Researcher: The starting design is a helical minibinder against a Rieske domain-containing protein from Neoheterodontei.

Target: METRPPYSKSARLENDNDHNHSAVPLDEVLACSTSELPGRTSRKRLKIDGRDILIIKYGVNYYAMDSVCYHAGGPLYDGDIEELGGRLCLVCPWHKYKVCVDTGQNYYQSVDPFHPKTSVKWTAGSQRQRTHAVRVHEGNIYLKLTDRDGTLDSDKYNTEKQDNL

Starting design: MSLREDLREQLEIFRKKKKIFKQRGDESARQDVLEAFFEFLNTVADNQEEVKEFEDEVIKALEEMIESLKEIKEIYENQ

How does it sit?

Modeller: The structures and effects here come from structure prediction, with no binding measurements behind them. The binder's helix 2 runs along the target's strand residues Lys96 to Lys98 and Asn106 to Ser110. Helix 1 meets the target's loop histidines, His71 and His95, and helix 4 rests against its Pro113 and Phe114.

Researcher: That design is our reference until a mutant beats it. Does valine in place of the binder's Asp6, with serine in place of Asn42, sacrifice binding strength?

Modeller: Yes, predicted strength falls sharply. Asp6, on helix 1, hydrogen-bonds to the target's His71, His95 and Tyr97. Asn42, on helix 2, lies against the target's Tyr108 and bonds to its Gln109 backbone. The mutant has no reliable placement, and the two mutations' effects cannot be separated.

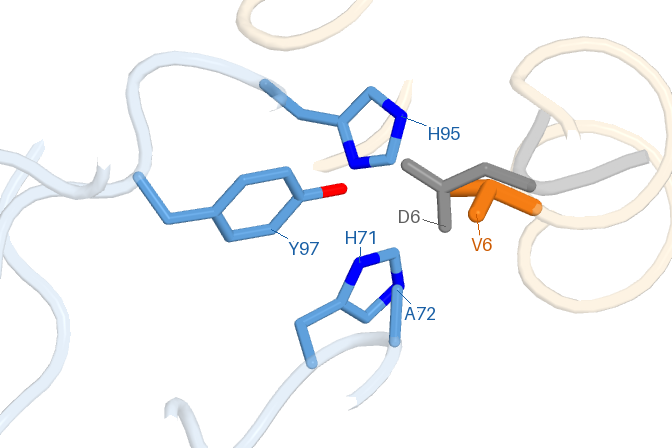
Valine in place of Asp6 near the target's His71, His95 and Tyr97, with the old side chain gray, the new one orange and target residues blue. Each close-up shows one of several predicted models, with close polar atoms joined by dashes; the text goes by what most predictions agree on, which may be fewer bonds.

Researcher: Is methionine in place of Asp6, alone, bad news?

Modeller: Yes, the prediction is worse. No dependable pose emerges, but methionine lacks aspartate's carboxylate, so lost hydrogen bonds are a likely cause.

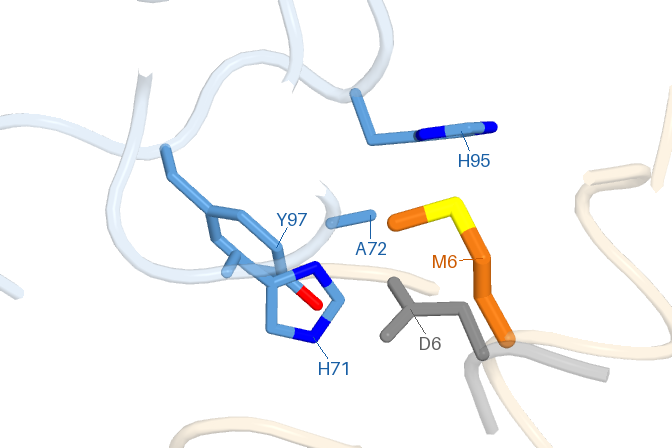
Methionine in place of Asp6 near the target's His71, His95 and Tyr97.

Researcher: Does glutamate in place of Gln10 cost us anything?

Modeller: Yes, binding is predicted to weaken. Gln10, a helical turn from Asp6, touches the target's His71 and hydrogen-bonds to its Tyr97. Glutamate keeps the shape and adds a charge, but the pose is too uncertain to explain the loss.

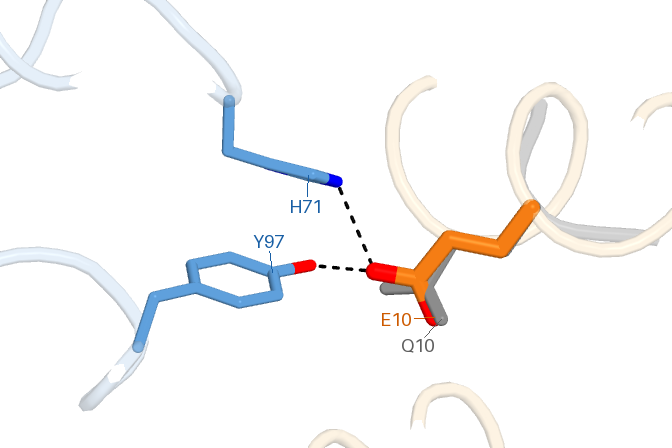
Glutamate in place of Gln10 near the target's His71 and Tyr97.

Researcher: Do we sacrifice strength with proline in place of Asp46?

Modeller: Yes, a great deal in the prediction. Asp46, late in helix 2, rests on the target's Lys96 and forms a salt bridge with its Lys98. Proline removes the charge and may distort the helix; the mutant finds no convincing position.

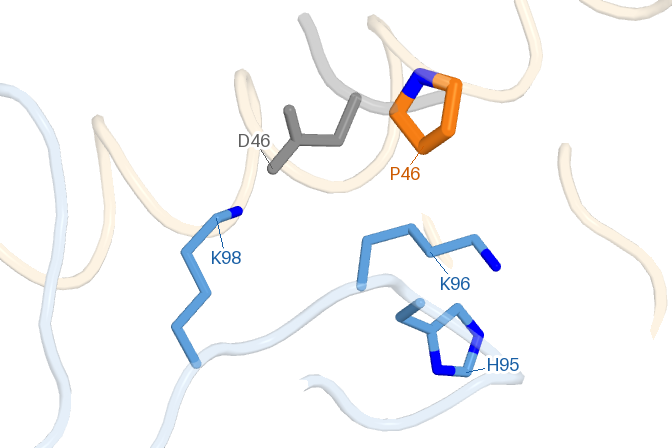
Proline in place of Asp46 near the target's Lys96 and Lys98.

Researcher: Is aspartate in place of Asn42 bad news?

Modeller: Yes, predicted binding is far worse, and the pose is unreliable. Asparagine's amide can donate a hydrogen bond, which aspartate cannot, so the link to the target's Gln109 backbone may be what fails.

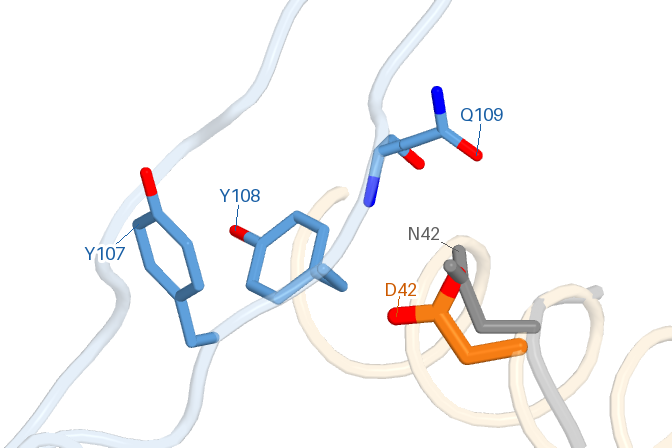
Aspartate in place of Asn42, overlaid on the reference pose near the target's Tyr108 and Gln109.

Researcher: Is there a cost to methionine in place of Glu35?

Modeller: Yes, a large predicted loss. From helix 2, Glu35 hydrogen-bonds to the target's Asn106 and Ser126, leans on Tyr108 and pairs with Arg128. Methionine is nonpolar, but without a trustworthy pose the cause stays open.

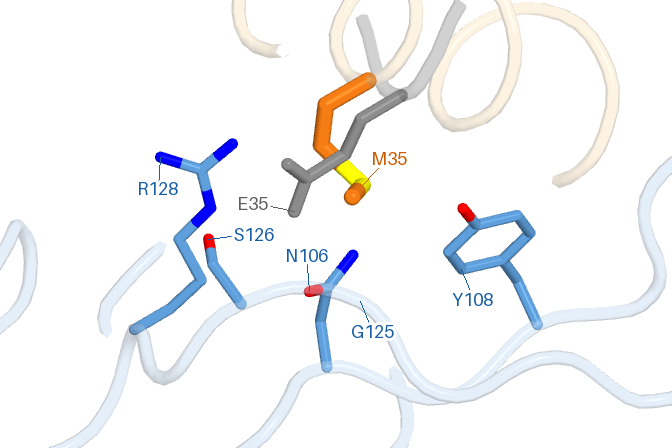
Methionine in place of Glu35 near the target's Asn106, Tyr108, Ser126 and Arg128.

Researcher: Does glutamate in place of Gln10, with asparagine in place of Phe38, sacrifice strength?

Modeller: No, predicted strength is roughly preserved. Phe38, on helix 2, covers the target's Tyr108, Ser110 and Val111. Asparagine still touches Tyr108 and Ser110 and adds a hydrogen bond to the Val111 backbone. Glu10 bonds to the target's Tyr97, while Asp6 loses its bonds to that tyrosine and His71. Since Glu10 alone is worse, Asn38 may be compensating. The reference stays.

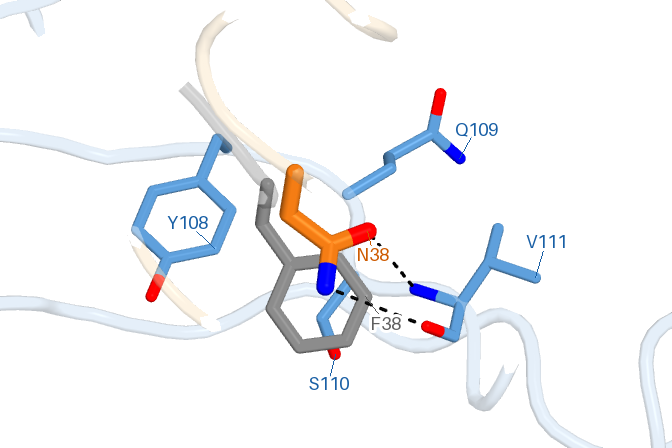
Asparagine in place of Phe38 near the target's Tyr108, Ser110 and Val111.

Researcher: Is valine in place of Thr43 bad news?

Modeller: No, the prediction is very good news. Both side chains lie on the target's Tyr97 from helix 2, and the binder's Asp6 and Glu39 now touch that ring too. Swapping a hydroxyl for a methyl probably suits the aromatic surface and avoids burying a polar group. This mutant becomes the reference.

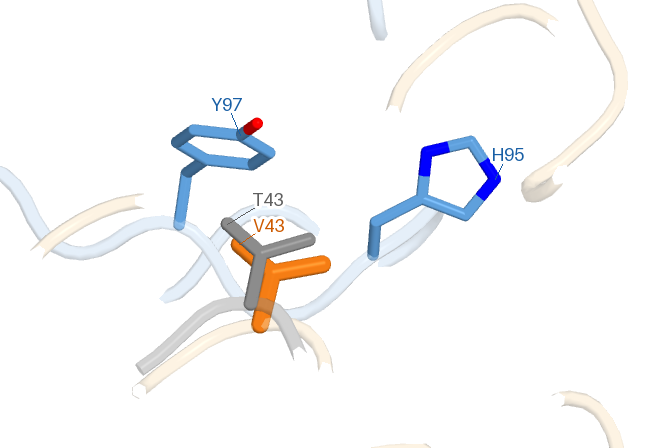
Valine in place of Thr43 near the target's His95 and Tyr97.

Researcher: Does arginine in place of Glu39 cost us anything?

Modeller: Yes, modelled binding declines. Glu39, on helix 2, hydrogen-bonds to the target's Tyr70 and Asn106 and forms a salt bridge with its Arg128. Arginine gives these up and brings a positive charge close to Arg128, which probably repels it.

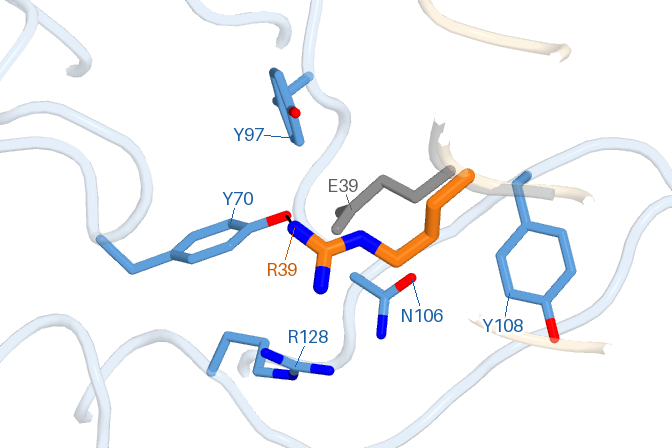
Arginine in place of Glu39 near the target's Tyr70, Asn106 and Arg128.

Researcher: Do we sacrifice strength with lysine in place of Glu35 and phenylalanine in place of Val51?

Modeller: Yes, the predicted drop is large. Lysine reverses the charge facing the target's Arg128, while Val51, on helix 3, has no lasting target contact. The mutant cannot be placed with confidence, and either mutation could be responsible.

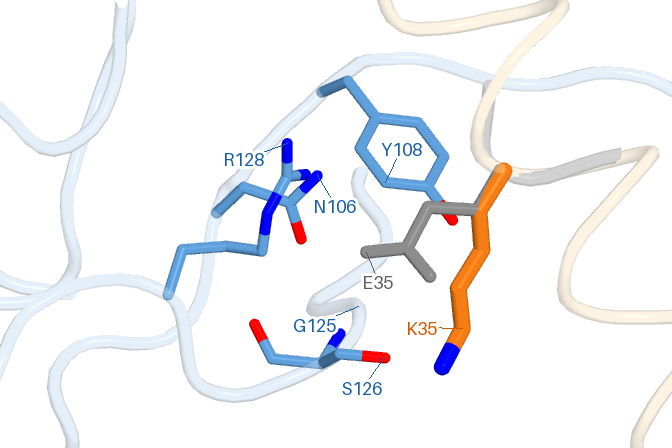
Lysine in place of Glu35, overlaid on the reference pose near the target's Asn106, Tyr108 and Arg128.

Researcher: Is methionine in place of Glu39 bad news?

Modeller: No, binding is predicted to improve. Glutamate's hydrogen bonds and salt bridge go, as do Glu35's bonds to the target's Ser126, but methionine lies against both Tyr97 and Tyr108 of the target. Nonpolar packing between those rings apparently outweighs the loss, without arginine's repulsion. The new reference carries Met39 and Val43.

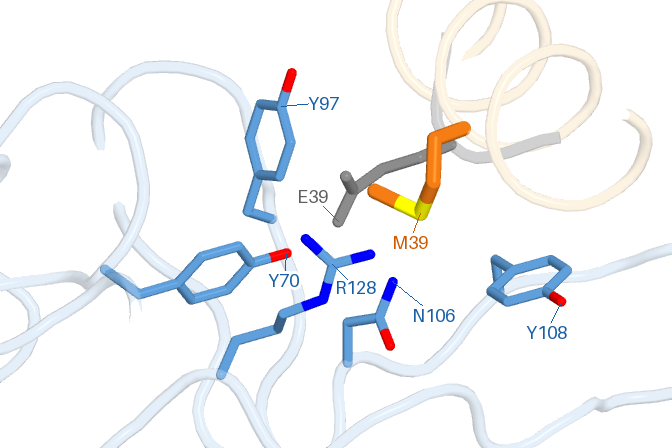
Methionine in place of Glu39 near the target's Tyr97, Tyr108 and Arg128.

Researcher: Does valine in place of Leu3, with histidine in place of Phe38, cost us binding?

Modeller: No, it brings a large predicted gain. Leu3, on helix 1, rests on the target's His95, which valine only grazes. That histidine loses its bond to Asp6 and gains one to the binder's Met1 backbone. His38 keeps phenylalanine's packing and, like asparagine, bonds to the target's Val111 backbone. The binder's Leu34 and Phe37 also reach the target's Pro113. A ring that can hydrogen-bond plausibly helps, though neither mutation is tested alone. Both join the reference.

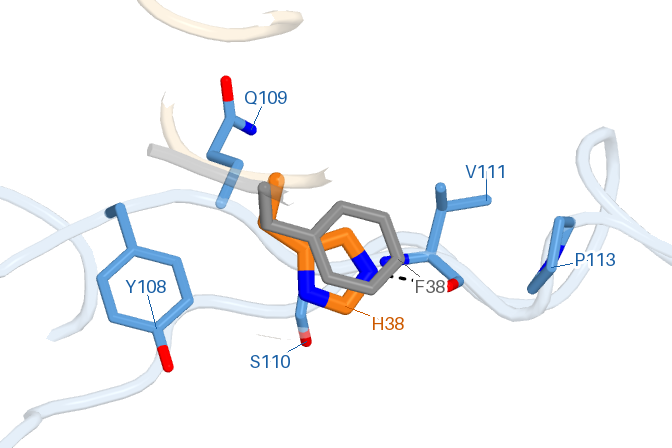
Histidine in place of Phe38 near the target's Tyr108, Ser110, Val111 and Pro113.

Researcher: Does glutamine in place of Asp46, with isoleucine in place of Leu69, sacrifice strength?

Modeller: Yes, heavily, according to the prediction. Glutamine still touches the target's Lys96 but loses the Lys98 salt bridge. Leu69, on helix 4, rests on the target's Pro113, whereas isoleucine only brushes Phe114. Either change could matter.

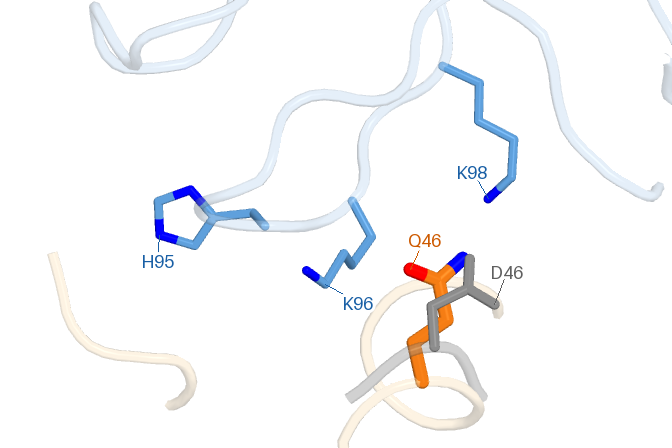
Glutamine in place of Asp46 near the target's Lys96 and Lys98.

Researcher: Is isoleucine in place of the binder's Lys70 bad news?

Modeller: No, the prediction is about level. Both side chains lie against the target's Phe114 from helix 4, suggesting that a hydrocarbon surface is enough here. The reference keeps lysine.

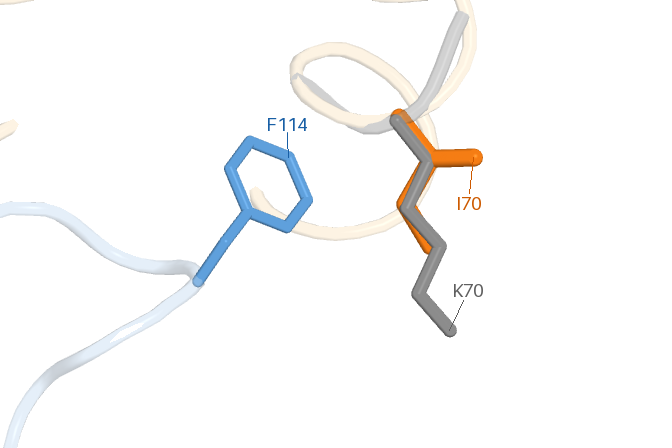
Isoleucine in place of Lys70 near the target's Phe114.

Researcher: Does lysine in place of Asn42 cost us anything?

Modeller: Yes, much of the predicted binding is lost. Lysine leaves the target's Tyr108 and Gln109 for Tyr97 and the His95 backbone, while the binder's Met1 and Asp6 lose contacts in that area. It seems too long for asparagine's spot and may crowd helix 1.

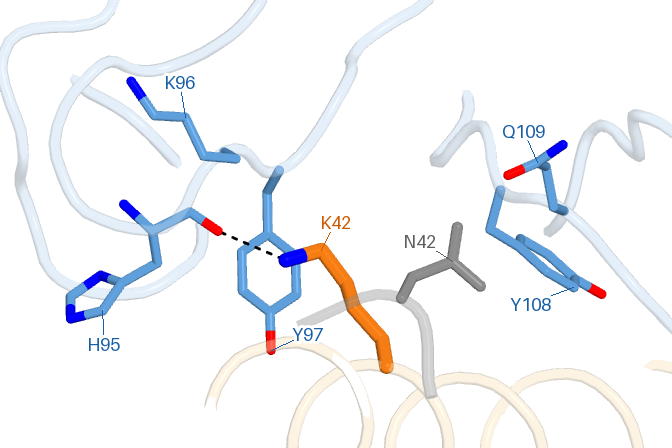
Lysine in place of Asn42 near the target's His95, Tyr97, Tyr108 and Gln109.

Researcher: Do we sacrifice strength with tyrosine in place of Phe37 and glutamine in place of Asp46?

Modeller: Yes, predicted strength drops steeply. On helix 2, tyrosine keeps phenylalanine's contact with the target's Pro113, but His38 stops packing against the target's Val111, and the Lys98 salt bridge disappears again. Both Gln46 mutants fare poorly, which points to the missing charge without isolating it.

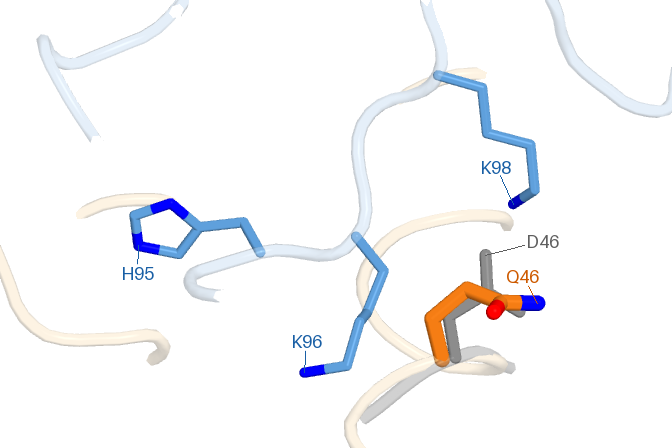
Glutamine in place of Asp46 near the target's His95, Lys96 and Lys98.

Researcher: Is arginine in place of Glu35 bad news?

Modeller: No, it is predicted to make little difference, and the reference stays. Arginine loses the bonds to the target's Asn106 and Arg128 and only skims Tyr108, so that salt bridge appears dispensable in this design. The contacts don't explain why the methionine and lysine mutants do so much worse on earlier references.

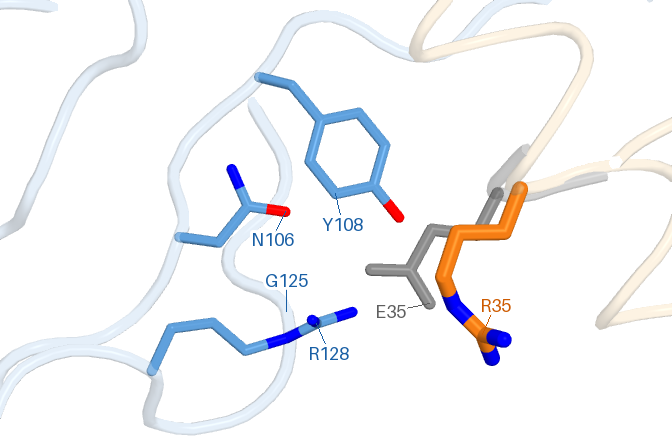
Arginine in place of Glu35 near the target's Asn106, Tyr108 and Arg128.

Researcher: Does methionine in place of Asp6 cost us anything on the current reference?

Modeller: Yes, the predicted loss is large. Methionine still touches the target's His71 and His95, but the hydrogen bonds to His71 and Tyr97 vanish, and the binder's Leu34, His38 and Asn47 also lose contacts. Packing alone seems a poor substitute for this carboxylate.

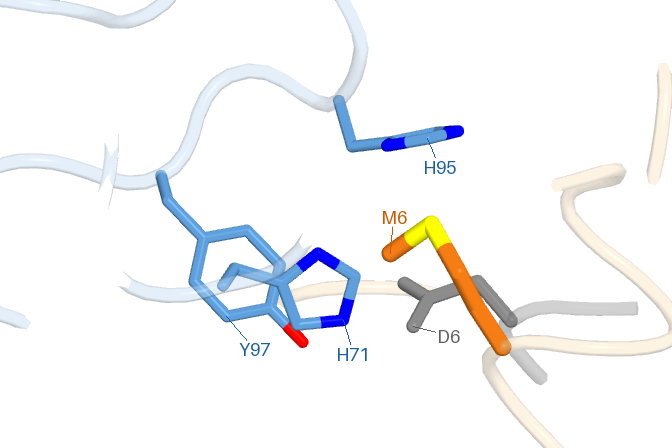
Methionine in place of Asp6 near the target's His71, His95 and Tyr97.

Researcher: Which design is best overall?

Modeller: The one carrying Val3, His38, Met39 and Val43. It is predicted to bind far better than the start, with a confidently modelled interface.

Final design: MSVREDLREQLEIFRKKKKIFKQRGDESARQDVLEAFHMFLNVVADNQEEVKEFEDEVIKALEEMIESLKEIKEIYENQ

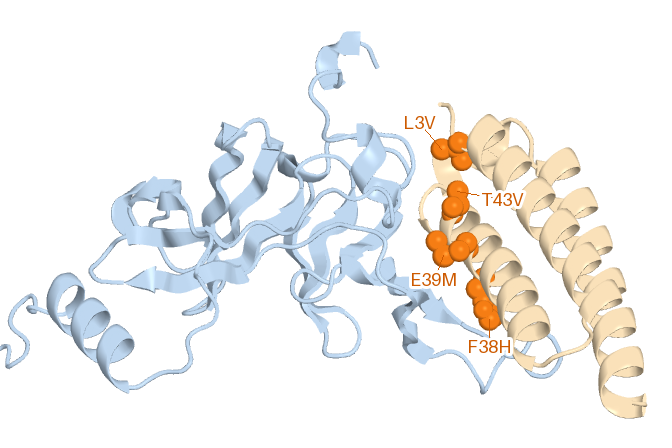
The final complex, with the target pale blue, the binder pale orange and side chains that differ from the start as orange spheres.

Researcher: What does this target want from a binder?

Modeller: The predictions favor nonpolar side chains on its tyrosines: valine at binder position 43 against Tyr97, and methionine at 39 against Tyr97 and Tyr108. Around these they favor well-fitted polar groups: Asp6 for the target's His71 and Tyr97, Asn42 for its Gln109 backbone, and probably Asp46 for its Lys98. At 38 they favor histidine, which both packs and reaches the target's Val111 backbone, though that evidence is shared with Val3. The binder's Leu34, Phe37 and Leu69 cover the target's Pro113, while position 70 accepts lysine or isoleucine against Phe114.

They disfavor nonpolar replacements for Asp6, aspartate or lysine at 42, proline at 46, arginine at 39 and, on its own, glutamate at 10. Position 35 gives mixed results, so the predictions support keeping glutamate there without showing that its charge is required.